A glutamate on one helix of bacterial small ribosomal subunit protein uS15 stands out from its neighbours: in the starting complex, it meets both an arginine and a tyrosine from a nanobody. This protein is the target, and the nanobody is the binder. All structures and binding outcomes described here are computational estimates, and none has been measured.

Target sequence: MLTKEQKDEISKEFGKNEGDTGSTEVQIALLSARITYLTEHLQQQPKDFSSRRGLLKLVGQRRNFLNYLKSRNLSSYDTIIQRLAIRRQVSG

Starting binder: QVQLQESGGGLVQPGGSLRLSCAASGSSISPNIMGWYRQPPGKQREWVATINNDGFTNYADSVKGRFAISRDNAKNTVYLQMNDLKPEDTAVYYCNALRYTTYSWGQGTQVTVSS

This is the structural model for those sequences.
């Protein structure tokens, strides 16, 4: 669960600045955090199939945002995948 | 809560090498992403390199082939091996870590490349 402070920190790092929590870059960063939470949860609880399905949904959502960002702003796309250590998708 | 402590900075001649270290403490779980940024004199902080829990690495074009990021998950420590240093590499180097949504930054360590 994300605290207000955590959301604000992500917005400051990836957003257009103060109060902009809706930009594509911020959404990718928030999805990446949720993906990390579920990934670590599933390492401890590998038979939690509901969370596994939720993880796959989040990964798909992040891919959609990344594809959108790549088509609209390739420089920002490159920066976000580098900063978040996301593998560049070659096929899919 | 993760606390970051950088070390290894200093003065070095062009062509020299330095190894920076950044130890993360205050959590028994490794950060999922660790990285290095730098702030050259009079410029904005810029990204240098990142590494994730799986060992996947990324580098800025300006340092690729000369710098190597690595991590020791047992020690929660990230390293930056800097080879073939140039005056343009002079900067304060900052370690950062991301655990879920919490970003943590170190205090920075000065690297000066000069004759």

Residues are numbered sequentially along each chain, with no antibody numbering scheme. In the binder's CDR3 loop, R99 and Y100 engage that glutamate, target E40, while T101 and Y103 reach the target's N-terminal region. Binder I33, W47, T50, N52, F56 and N58 cover the target stretch from Q82 to R87. Each step makes replacements in the current lead, the best design up to that point.

Introduce T50S/Y100L and what you get is a predicted decline in binding. Binder T50 hydrogen-bonds to the backbone of target Q82 and rests against R83, while binder Y100 lies across target T36, Y37 and E40, hydrogen-bonding to the glutamate. Serine keeps a hydroxyl but loses a methyl group, and leucine offers neither ring nor hydroxyl. Either loss could matter, although the variant cannot be placed reliably enough to tell.

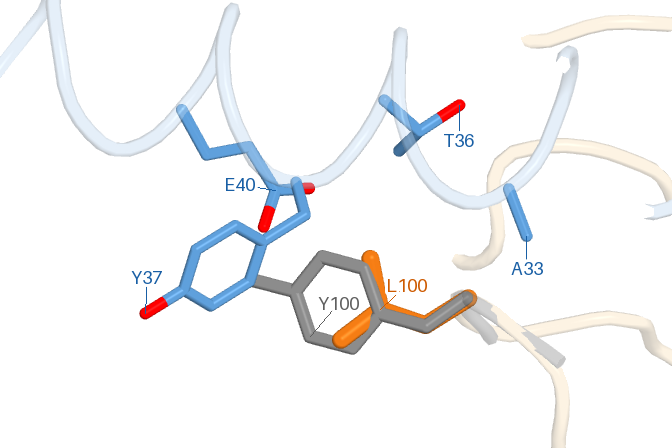
Y100L is shown beside target A33, T36, Y37 and E40, with the old side chain gray, the new one orange and the target residues blue. Each close-up shows one of several predicted models, with close polar atoms joined by dashes; the text counts only contacts that most of the models share.

Incorporating I33A/Y103F is expected to reduce affinity sharply. Binder I33 contacts target L84 and A85, and binder Y103 sits against target E13 and F14. Alanine removes most of a hydrophobic side chain, and phenylalanine removes a hydroxyl. No dependable bound arrangement emerges, so the cost cannot be divided between them.

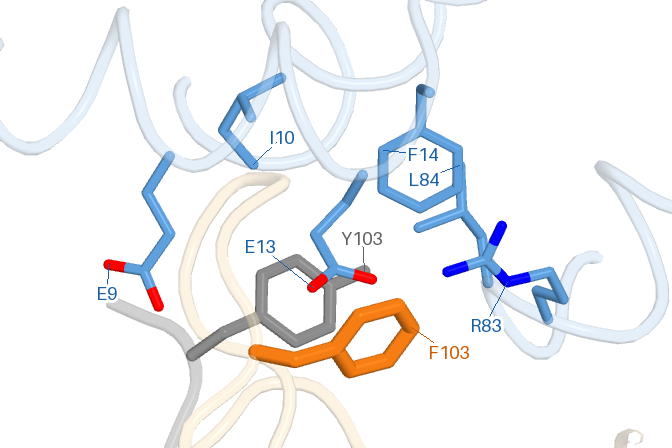
Y103F, with the variant laid onto the earlier pose, appears among target E9, I10, E13, F14, R83 and L84.

In terms of predicted binding, T101I/Y103H makes the binder far inferior to the current lead. Binder T101 touches target L2 and hydrogen-bonds to Q6, a bond that an isoleucine side chain cannot make. Histidine offers target E13 and F14 a smaller, more polar ring than tyrosine. Both are plausible liabilities, but the variant's placement is uncertain.

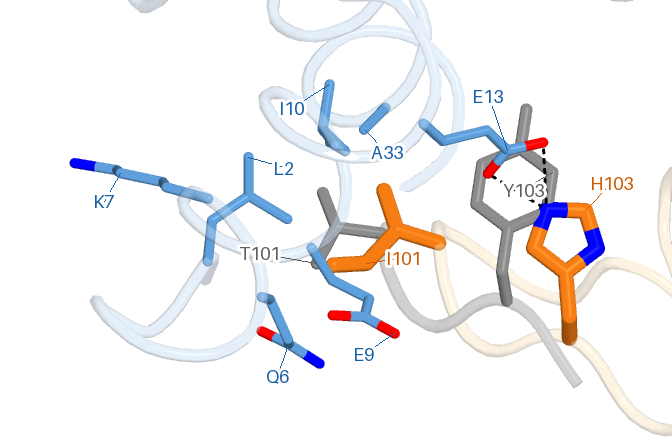
T101I/Y103H is drawn with target L2, Q6, E9, I10 and E13.

Per the model, binding after F56D/Y103W moves steeply downward. The ring of binder F56 covers target A85, I86 and R87. Aspartate might in principle pair with the arginine, but it gives up that broad nonpolar surface, while tryptophan demands more room at binder position 103. With no trustworthy complex, these explanations remain inferences.

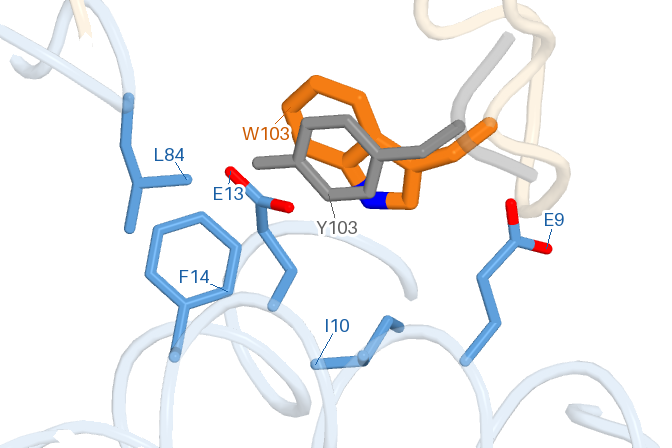
Y103W is shown with target E9, I10, E13, F14 and L84.

Introducing L98N/T101Y is predicted to lower binding greatly. Binder L98 only grazes target L84, and asparagine makes that position polar. Tyrosine puts a large ring where the compact binder T101 meets target L2 and Q6. Misplaced polarity or crowding may be responsible, though the new contacts cannot be established. The starting design remains the current lead.

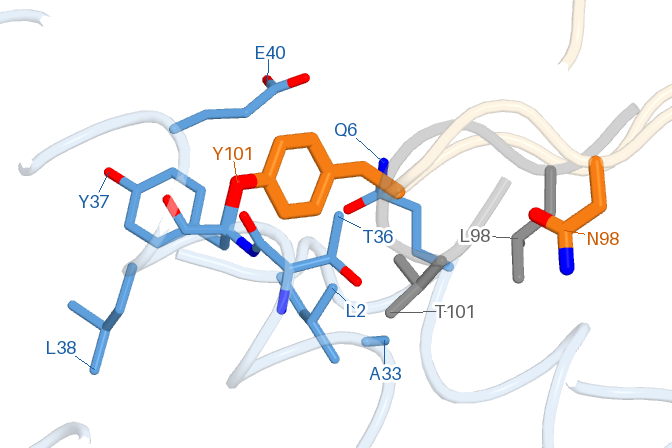
L98N/T101Y appears with target L2, Q6, A33, T36, Y37 and E40.

Introduce I29R/R99G and what you get is a large improvement in computed binding. Binder position 29 has no lasting target contact before or after. Glycine at 99 surrenders the salt bridge to target E40 and merely brushes L2 and A33, but the whole binder shifts. Binder R45 gains a salt bridge to target E13, binder I33 reaches target S32, and the hydrogen bond from binder T50 moves from the backbone of target Q82 to that of R83. Binder N32 and Y100 lose their packing against target T36.

A small, flexible residue may let CDR3 settle into a better overall fit, although this step does not separate the two replacements. Both are carried forward.

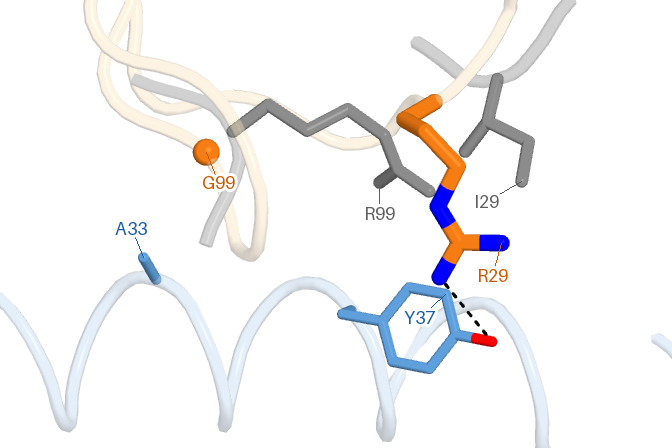
I29R/R99G is shown with target A33 and Y37, the earlier binder laid onto the variant's pose.

Incorporating S30L/L98Y reduces the expected affinity. Binder L98 now nestles against target I10 and A33. Tyrosine keeps those contacts, adds target S32 and L84, and hydrogen-bonds to the backbone of A29. Elsewhere, however, binder I33 loses target S32 and L84, binder N52 loses its hydrogen bond to the backbone of target A85, and binder position 30 no longer skims target E40. The larger ring may gain its contacts at its neighbours' expense.

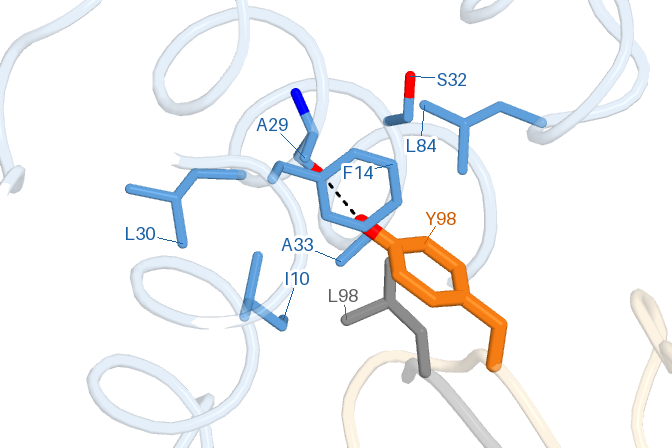
L98Y is drawn among target I10, F14, A29, S32, A33 and L84.

For binding the target, L98Y/Y103S is modelled as far inferior to the current lead. Binder Y103 lies along target Q6, E9 and I10, a surface that serine is too short to cover, and the variant finds no convincing position. Since L98Y also appears in the milder decline of the previous step, suspicion falls on the missing ring at 103.

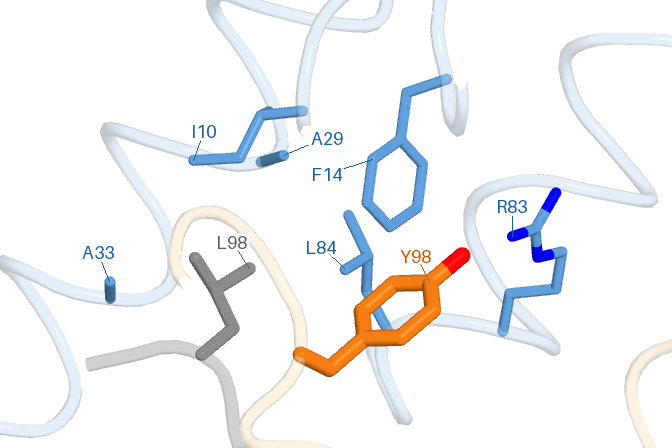
L98Y, with the variant laid onto the earlier pose, appears beside target I10, F14, A29, A33, R83 and L84.

Per the model, T50W/N52M sends binding far downward. Binder T50 fits against target R83, L84 and A85 while bonding to the R83 backbone, and binder N52 hydrogen-bonds to target T36 and the A85 backbone. Tryptophan is probably too bulky here, and methionine lacks asparagine's hydrogen-bonding amide. How the variant would sit is unresolved.

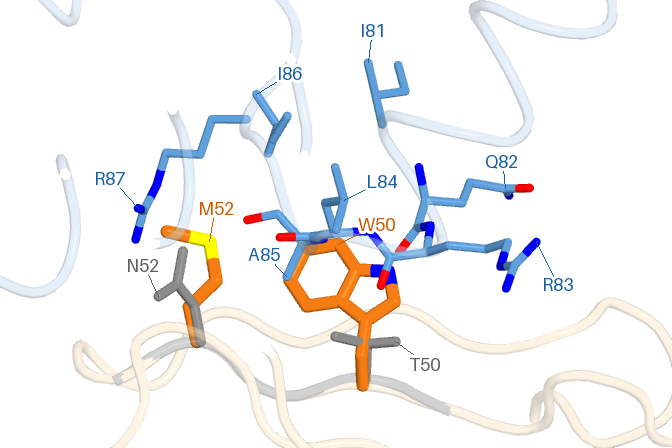
T50W/N52M is shown along target I81 to R87, with the variant laid onto the earlier pose.

Introducing P31R/G99W lowers predicted binding severely. Binder P31 rests on target T36, Y37 and E40, whereas arginine retains only E40 and adds a hydrogen bond to target Q43. Tryptophan at 99 reaches target Y37 and E40, and binder R29 also meets the glutamate. These contacts do not explain so large a fall. Proline's rigidity and glycine's freedom may help shape the two loops.

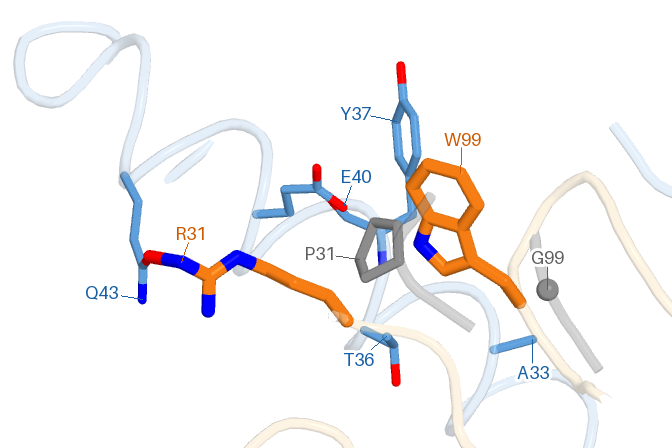
P31R/G99W is drawn with target A33, T36, Y37, E40 and Q43.

Introduce D54G/T102S and the result is an improvement in modelled binding. Glycine gives up the salt bridge between binder D54 and target R87, and binder Y37 loses its hydrogen bond to target R83. Serine at 102, like threonine, makes only glancing contact with target L2 and Q6. The contacts do not account for the gain, though glycine could ease the CDR2 turn. Both replacements join the current lead.

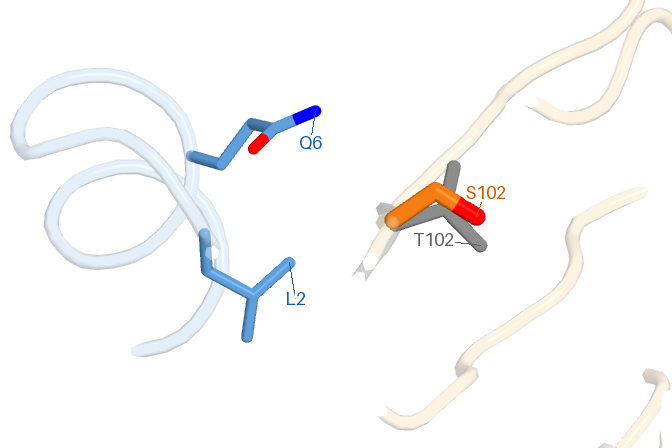
T102S is shown beside target L2 and Q6.

Incorporating R29I/N32Y is predicted to boost affinity. The restored isoleucine has no persistent target contact, and tyrosine grazes target T36 much as asparagine does, so the effect appears indirect. Binder Y37 regains its hydrogen bond to target R83, and binder N53 comes against target E40. Meanwhile, binder I33, L98 and W105 lose contact with target L84, A29 and E13, respectively. This variant becomes the current lead, and its success without R29 suggests that R99G drives the earlier gain.

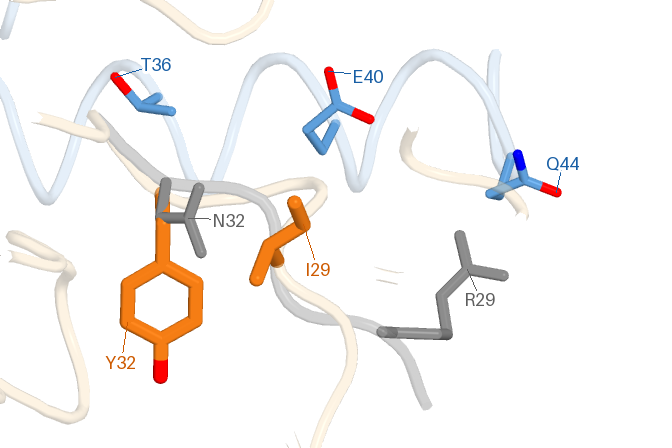
R29I/N32Y appears with target T36, E40 and Q44.

In computed binding, T50D/T101L leaves the binder far inferior to the current lead, with no well-defined complex. Binder T101 by now only skims target M1, L2 and Q6, whereas binder T50 remains fitted against target R83 to A85. Aspartate is the likelier problem, because burying a charge against backbone and nonpolar atoms is costly.

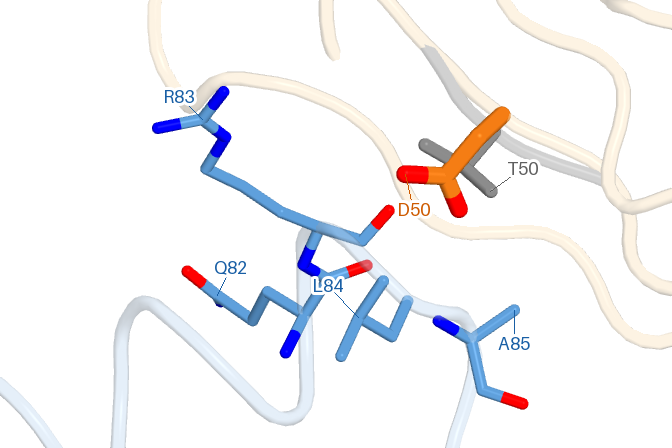
T50D, with the variant laid onto the earlier pose, is shown beside target Q82, R83, L84 and A85.

Per the model, binding after N58V/T101F moves neither up nor down appreciably. Valine loses the hydrogen bond from binder N58 to the backbone of target Q82, but still touches that residue and adds A85. Phenylalanine at 101 settles against target M1 and Y37. Added packing may offset the lost bond, and the current lead is retained.

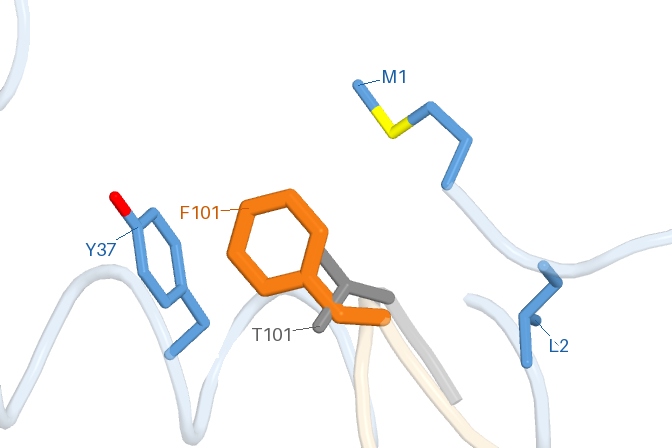
T101F is drawn with target M1, L2 and Y37.

Introducing S30D/Y32F is expected to leave binding essentially intact. Aspartate brings a negative charge against target E40, while phenylalanine keeps the faint contact with target T36. Binder Y100 gains a backbone-to-backbone hydrogen bond with target L2, and binder T101 meets target Y37, perhaps balancing the repulsion. Neither replacement is kept.

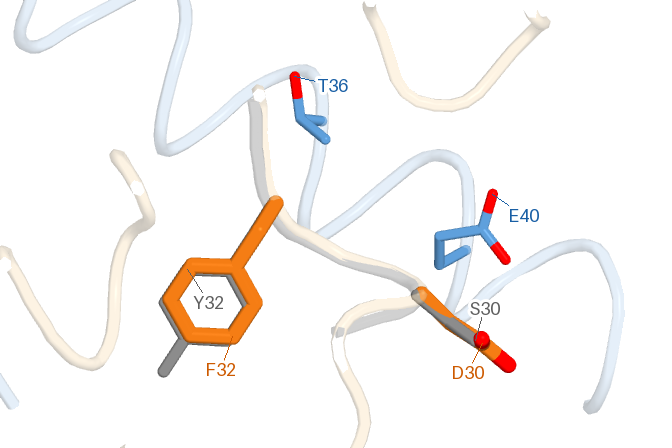
S30D/Y32F is shown with target T36 and E40.

Introduce N53S/N58R and what you get is a steep decline in predicted binding. In the current lead, binder N53 contacts target T36 and hydrogen-bonds to E40, and binder N58 bonds to the backbone of target Q82. The variant docks differently: its S53 hydrogen-bonds to target E13, and its R58 forms a salt bridge with target E9, close to the like charge of K12. These new pairings apparently fail to make up for the arrangement they displace.

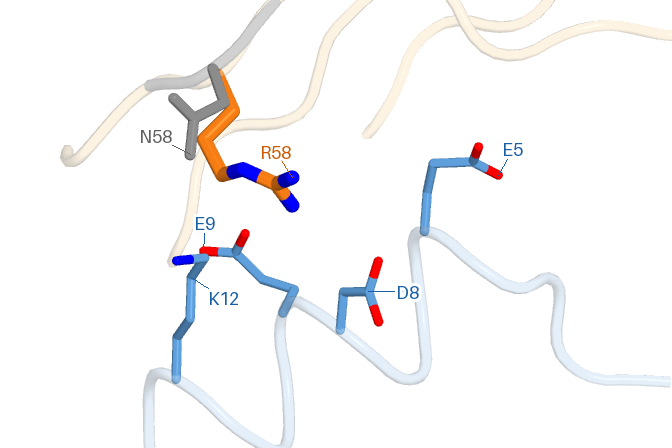
N58R appears with target E5, D8, E9 and K12, the earlier binder laid onto the variant's pose.

The best design overall comes from the R29I/N32Y step and differs from the start by N32Y/D54G/R99G/T102S. It is predicted to bind far better than the starting nanobody, and its interface is modelled with confidence.

Final binder: QVQLQESGGGLVQPGGSLRLSCAASGSSISPYIMGWYRQPPGKQREWVATINNGGFTNYADSVKGRFAISRDNAKNTVYLQMNDLKPEDTAVYYCNALGYTSYSWGQGTQVTVSS

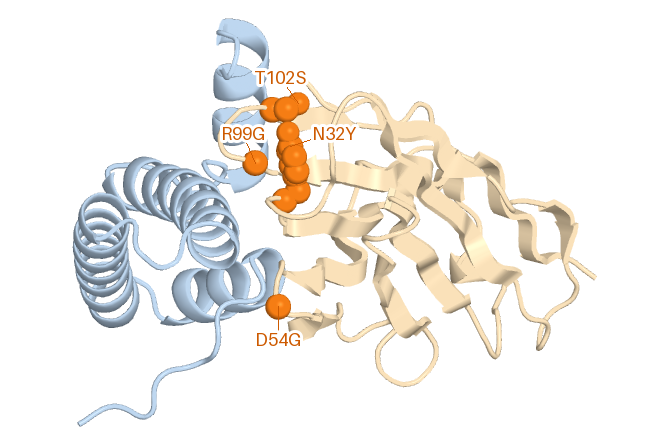
The whole final complex is shown with the target pale blue, the binder pale orange and the side chains that differ from the start as orange spheres.

The predictions favor a binder that spans three parts of this target. Along target Q82 to R87, compact, neutral, polar side chains at binder T50, N52 and N58 hydrogen-bond to the backbone, flanked by the aromatic binder residues Y37, W47 and F56. On the helix bearing target E40, binder P31, I33 and Y100 supply packing, and binder N53 bonds to the glutamate. Near the target's N-terminus, binder L98 offers a moderately sized hydrophobe to target I10 and F14, binder Y103 covers target Q6, E9 and I10, and binder R45 pairs with target E13.

The favored designs also carry glycine at binder positions 99 and 54, even at the price of salt bridges. Because every step pairs two replacements, the cautions are provisional: avoid bulk or charge at binder position 50, keep the ring at 56 and the leucine at 98, and preserve Y103, since every variant that replaces it is predicted to bind far worse. In the final arrangement, binder positions 30, 32 and 101 appear to allow some variety. Above all, the predictions favor preserving the fit of the whole interface over adding contacts at a single residue.